Scientist: The surface this nanobody covers, on a thiamine-binding protein from Schaalia, takes in the end of one helix, the loop that follows it and part of a second helix.

The target sequence, possibly a single domain, is: MLFAFSVAPMTTPHEDGSVTEAVARAVDIVRKSGLPNETSSMFTTIEGEWDEVMPVIKAACAAVAEVSPRVSLVLKADLRPGFTGEMTAKVERLNSALEQMDQ

The starting nanobody, numbered sequentially rather than by an antibody scheme, is: QVQLVESGGGSVQAGGSLRLSCAASGTTDSLAVAGWFRQAPGKEREGVAALLLLTGLAYYADSVKGRFTVSLDNAKNTVYLQMNSLKPEDTALYYCAARDGGSRDPLSPKEYTYWGQGTQVTVSA

Backbone model:
Amino acid sequence: MLFAFSVAPMTTPHEDGSVTEAVARAVDIVRKSGLPNETSSMFTTIEGEWDEVMPVIKAACAAVAEVSPRVSLVLKADLRPGFTGEMTAKVERLNSALEQMDQ
Amino acid sequence: QVQLVESGGGSVQAGGSLRLSCAASGTTDSLAVAGWFRQAPGKEREGVAALLLLTGLAYYADSVKGRFTVSLDNAKNTVYLQMNSLKPEDTALYYCAARDGGSRDPLSPKEYTYWGQGTQVTVSA
Repeated sequence: MLFAFSVAPMTTPHEDGSVTEAVARAVDIVRKSGLPNETSSMFTTIEGEWDEVMPVIKAACAAVAEVSPRVSLVLKADLRPGFTGEMTAKVERLNSALEQMDQ
Repeated sequence: QVQLVESGGGSVQAGGSLRLSCAASGTTDSLAVAGWFRQAPGKEREGVAALLLLTGLAYYADSVKGRFTVSLDNAKNTVYLQMNSLKPEDTALYYCAARDGGSRDPLSPKEYTYWGQGTQVTVSA
């Protein structure tokens, strides 16, 4: 299963440093989870089973909550039981399709 | 840099118990996965147990499920392998391993960056 999420503080004042610290706390939790993960400019992706990943997302939200009284979570999940390596396989399928278009 | 030192190996009779320790030192803050591996003479190194250090989620080889338990002592930066109901087939050189970041197969040796020197476990019939 693939999970993509973004967690943000919902407080004022919004300064880049304060928001960056909150996001860094969440990303640090994910990077230490031991599950396959990647962070892009807008989302953090984790691969695993529901019961493996959801506690990590909860902990990431709790880490932001330490510095913000209100937290926004956006979560998307691709629920495909028994599938692994989907972070890489989706990118590889796209790259193959793009290469075919160059012919 | 991460250094891993195993201890607690030795000789025991079948049905006995041993506890292996893996003490980590150096830049350990980014470590996310720890694993125990073993290699008997003439055989490939195989995964025994692994632990996700943040959540405590554990993985075991089928051959050791219900007999072995992996755990972490955060205060000592030490991972343990409690081995119960030992069999002669458990005789091997046991290695501790660790890595930064996520692992797709925590029981695969190729997933790991840091390795200890190994500790011998010998189980007599």

What holds them together at the outset?

Colleague: All the structures and changes in binding here are computed, and none is measured. The binder's CDR1 sets Ala32 against target Lys32 and Val33 against target Gly34. In CDR2, Leu52 covers target Gly34 and Leu35, while Leu54 lies over target Ile29, Lys32 and Ser33. Binder Leu57 and Tyr59 meet target Glu52, the tyrosine through a hydrogen bond. In CDR3, Ser103 makes a backbone-to-backbone hydrogen bond with target Gly34, and Arg104 rests on target Pro36.

Scientist: Each substitution goes into the best binder so far, which I'll call the template. What does Leu54Gly + Gly101Leu do?

Colleague: By the model, that variant is far less likely to bind, and it has no reliable placement on the target. Glycine removes the side chain that covered the helix end, while leucine adds bulk where Gly101 only grazed target Arg31 and Gly34. Lost packing or new crowding could each be responsible.

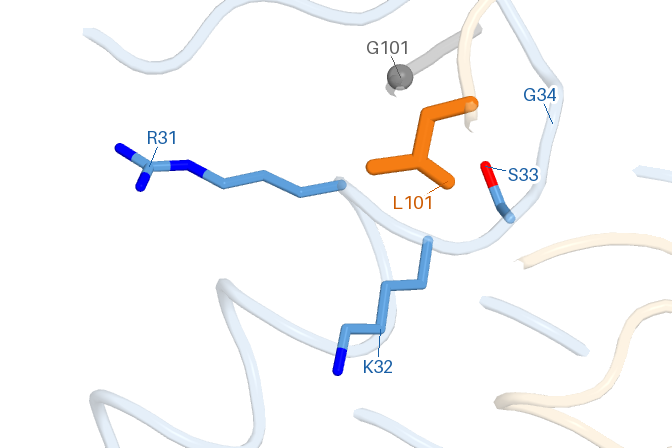
Gly101Leu beside target Arg31, Lys32, Ser33 and Gly34, with the old side chain gray, the new one orange and the target's residues blue. Each close-up shows one of several predicted models, with close polar atoms joined by dashes; the text goes by what most predictions agree on, which may be fewer bonds.

Scientist: What about Val33Gln, in CDR1?

Colleague: Binding becomes much less likely, and the model cannot settle on a complex. Val33 sits against target Gly34, which has no side chain and so lets a partner come close to the backbone. A longer, polar glutamine probably fits that approach poorly.

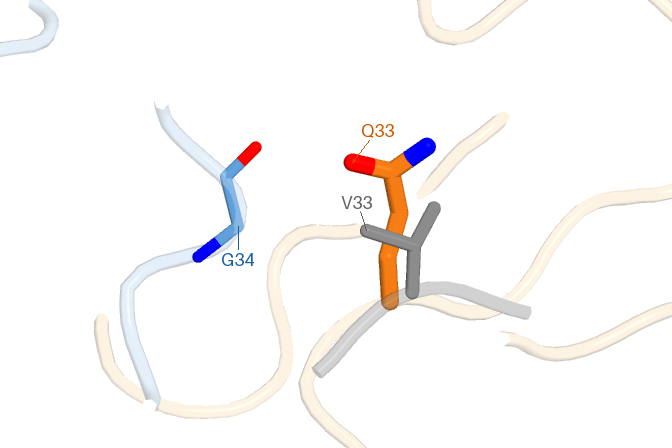
Val33Gln near target Gly34.

Scientist: And Leu54Asp + Arg104Gly?

Colleague: This pair is also predicted to be far less likely to bind, with no dependable arrangement. Aspartate brings a charge to where leucine covered target Ile29, and glycine takes away the side chain lying on target Pro36. Both variants that replace Leu54 fare badly, but each carries a second substitution, so the leucine's importance remains an inference.

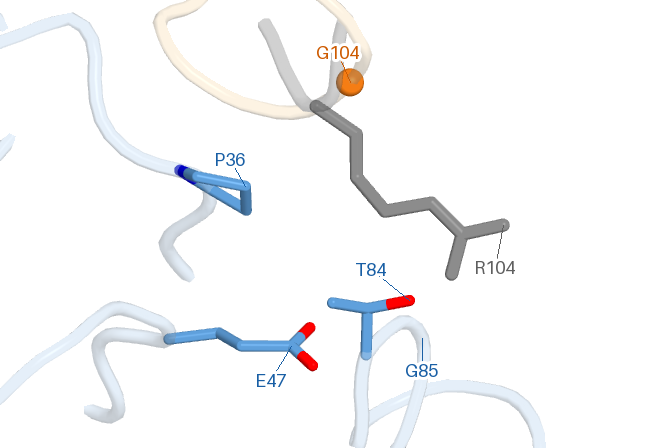
Arg104Gly, laid onto the earlier design's pose, with target Pro36, Glu47, Thr84 and Gly85.

Scientist: How does Leu52Tyr + Ser103Met compare?

Colleague: It is about as likely to bind as the template, by the model. Tyr52 covers target Gly34 and Leu35 as the leucine did, and Met103 keeps the hydrogen bond to Gly34. That bond uses the main chain, which may explain why it survives such a different side chain. The template stays.

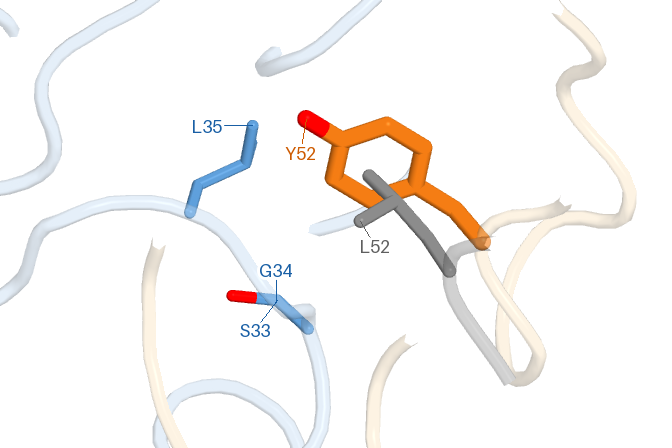
Leu52Tyr with target Ser33, Gly34 and Leu35.

Scientist: What happens with Ala32Ser + Asp100Ser?

Colleague: The model finds it more likely to bind, so it becomes the template. Ser32 lies against target Lys32 just as alanine did, adding a hydroxyl with little bulk. Position 100, in CDR3, has no consistent contact with the target before or after, though it loses a negative charge. The contacts don't explain the gain or show which serine supplies it.

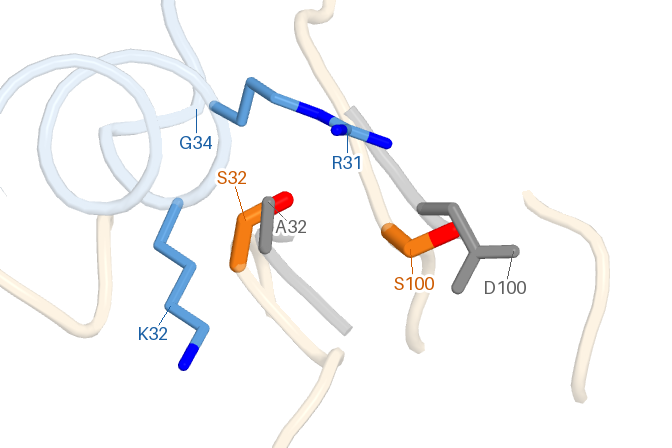
Ala32Ser + Asp100Ser with target Arg31, Lys32 and Gly34.

Scientist: Suppose that template takes Tyr59Arg + Ser103Glu.

Colleague: Then it is much less likely to bind, and the prediction offers no trustworthy complex. Arginine might seem a natural partner for target Glu52, but it gives up the ring and hydroxyl with which Tyr59 touches and hydrogen-bonds to that residue. Glu103 also puts a charge beside the backbone bond to target Gly34. Either could do the damage.

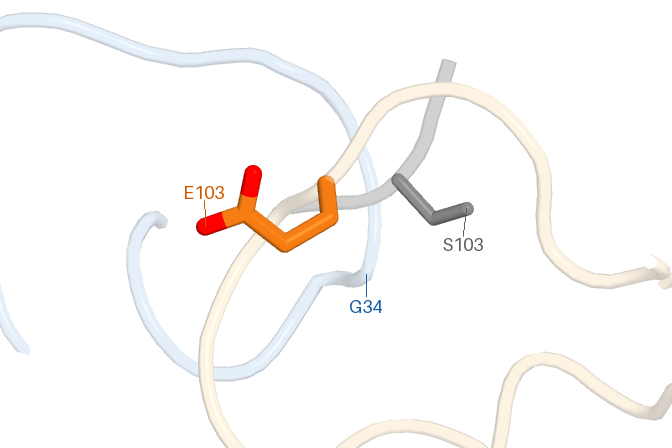
Ser103Glu near target Gly34.

Scientist: What comes of Leu57Ile, in CDR2?

Colleague: That variant is more likely to bind, by the model, and is carried forward. Isoleucine leans on target Glu52 as leucine did, and elsewhere binder Arg104 gains a hydrogen bond to target Thr88. Branching closer to the backbone may seat the loop a little differently, though the local contact looks the same.

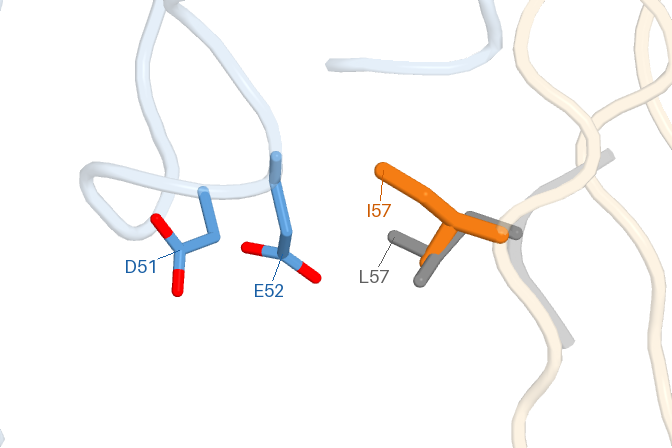
Leu57Ile with target Asp51 and Glu52.

Scientist: And Ile57Asn at the same position?

Colleague: Asparagine makes the predicted binding less likely, so isoleucine stays. Asn57 still touches target Glu52, but binder Arg104 loses its bond to target Thr88. The small amide may offer too little surface to lay against the glutamate's side chain.

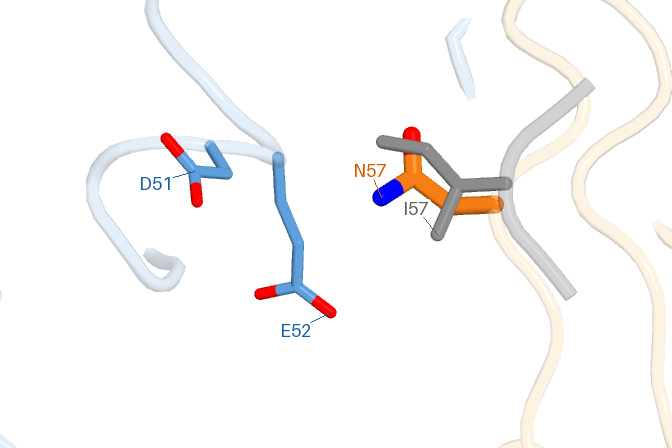
Ile57Asn with target Asp51 and Glu52.

Scientist: Does Asp29Ser, in CDR1, make a difference?

Colleague: The modelled likelihood of binding is essentially unchanged, and the template keeps Asp29. Either residue only brushes target Lys32, so the charge here seems to contribute little. The bond from binder Arg104 to target Thr88 disappears again, this time at no evident cost, which argues against using it to explain the results at position 57.

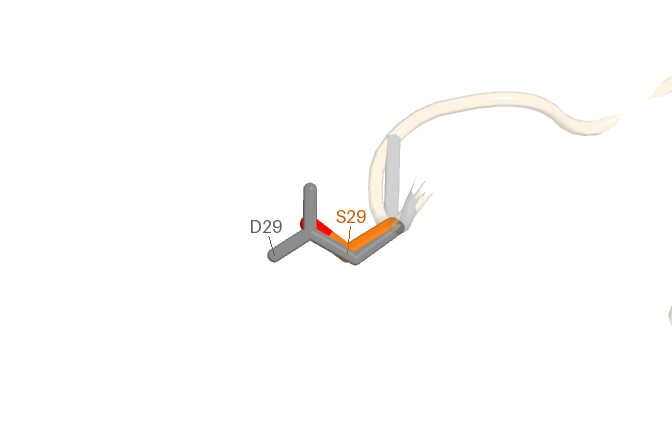
Asp29Ser, with no target residue close enough to be drawn.

Scientist: What about Ser32Gly?

Colleague: By the model it is far less likely to bind, with no convincing position on the target. Both alanine and serine give the binder a small side chain to set against target Lys32. Glycine removes that and makes the backbone more flexible, which could unsettle CDR1.

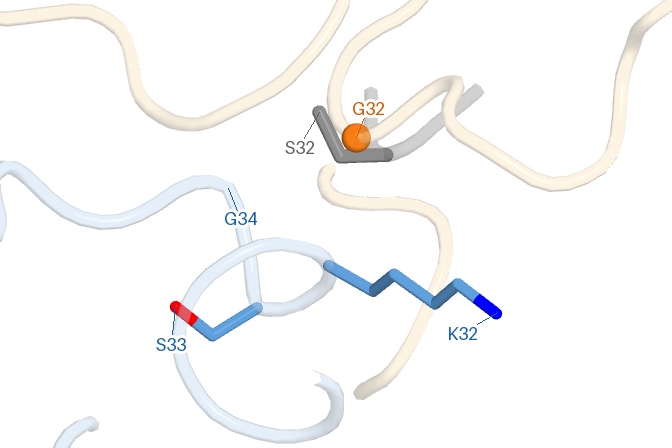
Ser32Gly with target Lys32, Ser33 and Gly34.

Scientist: How does Gly101Asp fare, in CDR3?

Colleague: It comes out less likely to bind in the prediction. Where glycine skimmed target Arg31 and Gly34, aspartate forms a hydrogen bond to target Asn37. The new bond evidently isn't enough, perhaps because the loop needs glycine's freedom or because the charge is costly to shield from water.

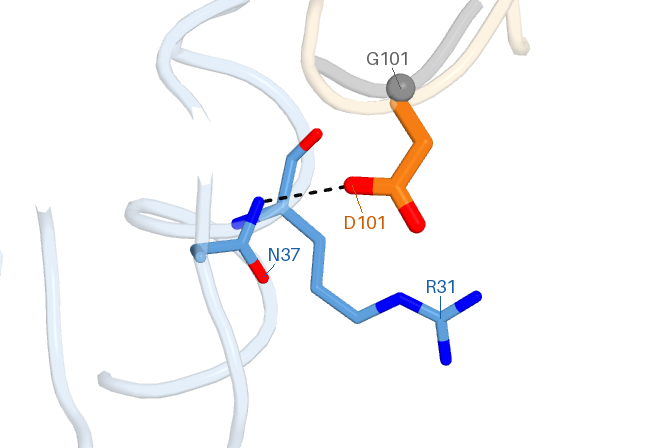
Gly101Asp with target Arg31 and Asn37.

Scientist: And Ser32Tyr?

Colleague: The model rates it less likely to bind than the template. The ring reaches target Arg31 as well as Lys32, but binder Arg104 loses a salt bridge that it makes with target Glu47 in the template. The extra bulk may shift the nanobody. Taken with the glycine result, this suggests that position 32 suits a side chain that is present but small.

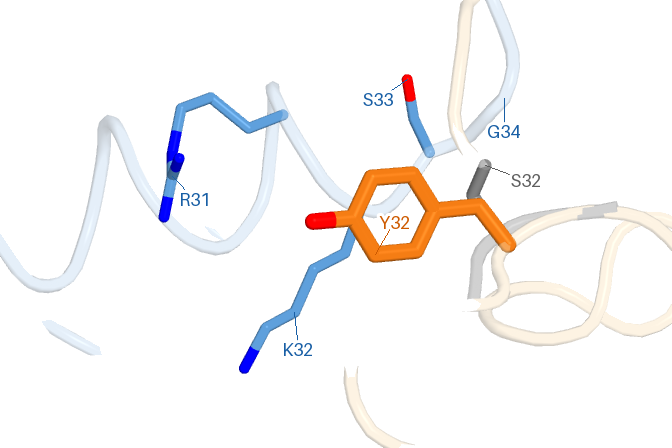
Ser32Tyr with target Arg31, Lys32, Ser33 and Gly34.

Scientist: What does Ser103Thr do?

Colleague: It makes the binder more likely to bind, by the model, and gives a new template. Threonine keeps the backbone hydrogen bond to target Gly34, and its branched side chain may steady that stretch of CDR3. The contacts themselves show no gain. In fact, the bridge from binder Arg104 to target Glu47 is lost here too, so that loss alone is unlikely to explain the Ser32Tyr result.

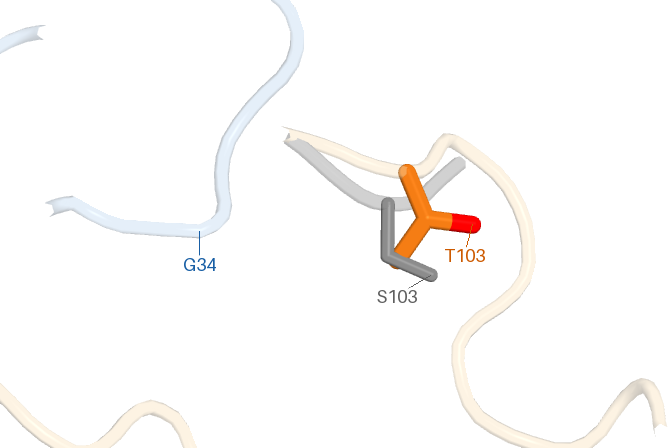
Ser103Thr near target Gly34.

Scientist: How about Tyr59Asn + Thr103Asn?

Colleague: That combination is much less likely to bind, and the model finds no credible way to place it. Asparagine is probably too short to replace the tyrosine's hold on target Glu52, and Asn103 changes the residue bonded to target Gly34. Since position 103 has accommodated serine, threonine and methionine, I suspect the missing tyrosine, but neither variant that removes it does so alone.

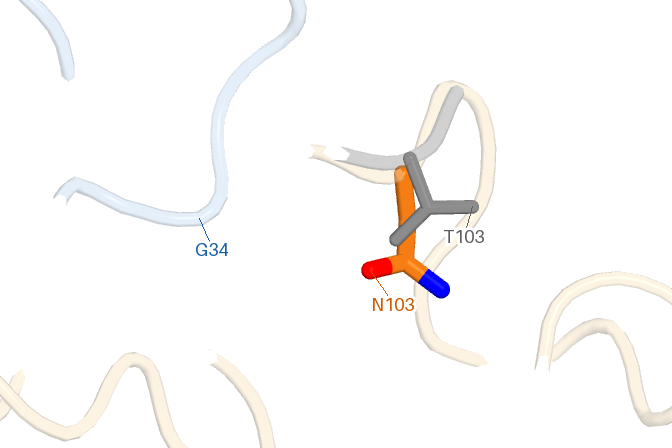
Thr103Asn near target Gly34.

Scientist: What is the result of Thr55Ile + Gly102Asn?

Colleague: Again the variant is far less likely to bind, with its predicted position left uncertain. In the template, CDR2's Thr55 lightly touches target Pro55 and Val56, and CDR3's Gly102 skirts target Gly34, Leu35 and Pro36. Both replacements are larger, and a light contact need not mean spare room. Asn102 might also distort the backbone next to Thr103, though the two effects can't be separated.

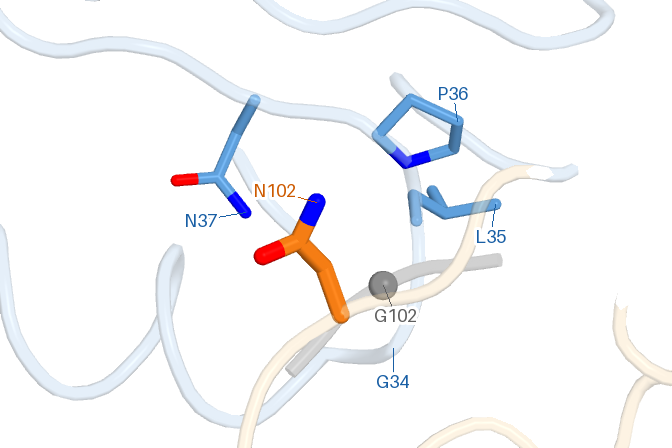
Gly102Asn with target Gly34, Leu35, Pro36 and Asn37.

Scientist: And Thr103Ser + Pro106Leu?

Colleague: The model sees no real change in how likely it is to bind, so the template stands. Ser103 holds the backbone bond to target Gly34, and Leu106 just reaches that glycine, where proline had no lasting contact. Binder Arg104 gains a salt bridge with target Glu52. Because threonine outdid serine earlier, the leucine may be offsetting the reversal.

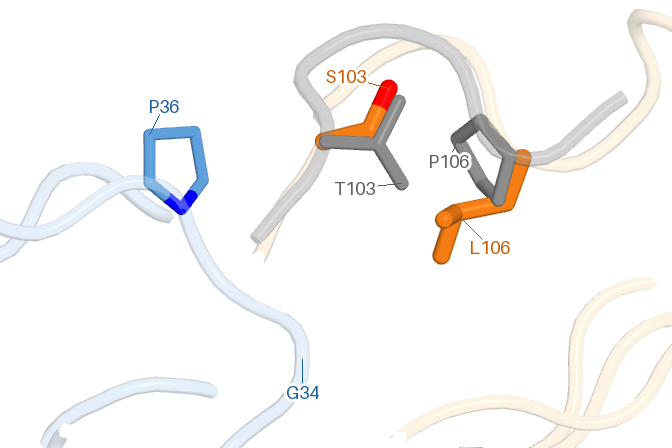
Thr103Ser + Pro106Leu with target Gly34 and Pro36.

Scientist: What about Ile57His + Asp105Glu?

Colleague: This variant is more likely to bind, by the model, and replaces the template. His57 spans target Asp51 and Glu52, where isoleucine met only Glu52, and a broad, polar ring plausibly suits that acidic patch. Position 105 makes no consistent target contact with either residue. Meanwhile, binder Thr55 settles against target Pro55, and binder Arg104 lies along target Glu47 and forms a salt bridge with Glu52. Histidine is the more obvious contributor, but Glu105 neighbours Arg104 and could help position it.

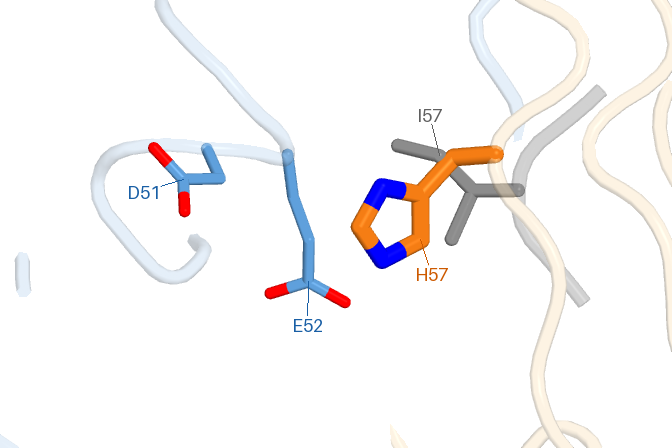
Ile57His with target Asp51 and Glu52.

Scientist: Which design is best overall?

Colleague: The one we just discussed, which differs from the start by Ala32Ser + Leu57His + Asp100Ser + Ser103Thr + Asp105Glu. It is predicted to be far more likely to bind than the starting nanobody, although confidence in the modelled interface is only moderate.

Its sequence is: QVQLVESGGGSVQAGGSLRLSCAASGTTDSLSVAGWFRQAPGKEREGVAALLLLTGHAYYADSVKGRFTVSLDNAKNTVYLQMNSLKPEDTALYYCAARSGGTREPLSPKEYTYWGQGTQVTVSA

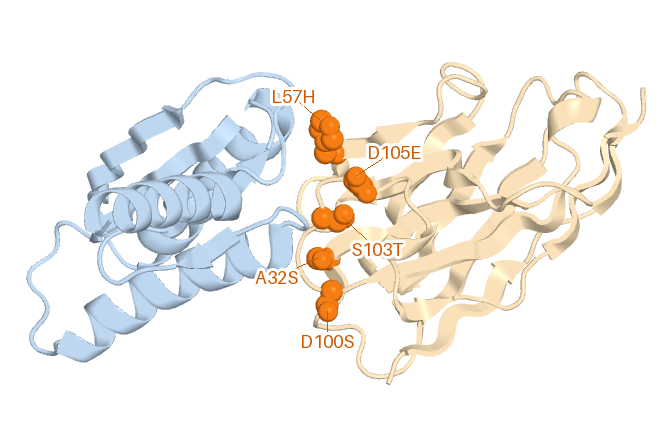
The whole final complex, with the target pale blue, the binder pale orange and the side chains that differ from the start as orange spheres.

Scientist: So what does this target want from a binder?

Colleague: The predictions favor a close fit around the target's first helix end and the loop at Gly34. On the binder, that means a small side chain such as serine at 32, compact valine at 33, and threonine at 103, whose backbone bonds to that glycine. Leucine or tyrosine at 52 can cover target Gly34 and Leu35, and Leu54 appears worth keeping over target Ile29 and Ser33.

On the second helix, they favor binder residues gathered around target Glu52: a substantial side chain such as histidine or isoleucine at 57, tyrosine at 59 for its hydrogen bond, and arginine at 104, which also lies against target Pro36, Glu47 and Thr84. Binder Thr55 adds contact with target Pro55.

They weigh against glycine or tyrosine at binder position 32, glutamine at 33, asparagine at 57 and aspartate at 101. Replacing Leu54, Tyr59 or Arg104, or enlarging Thr55 or Gly102, also looks risky, though that evidence comes only from paired substitutions. An extra hydrogen bond or salt bridge does not by itself make predicted binding more likely, and the model seems to care more about preserving the close fit.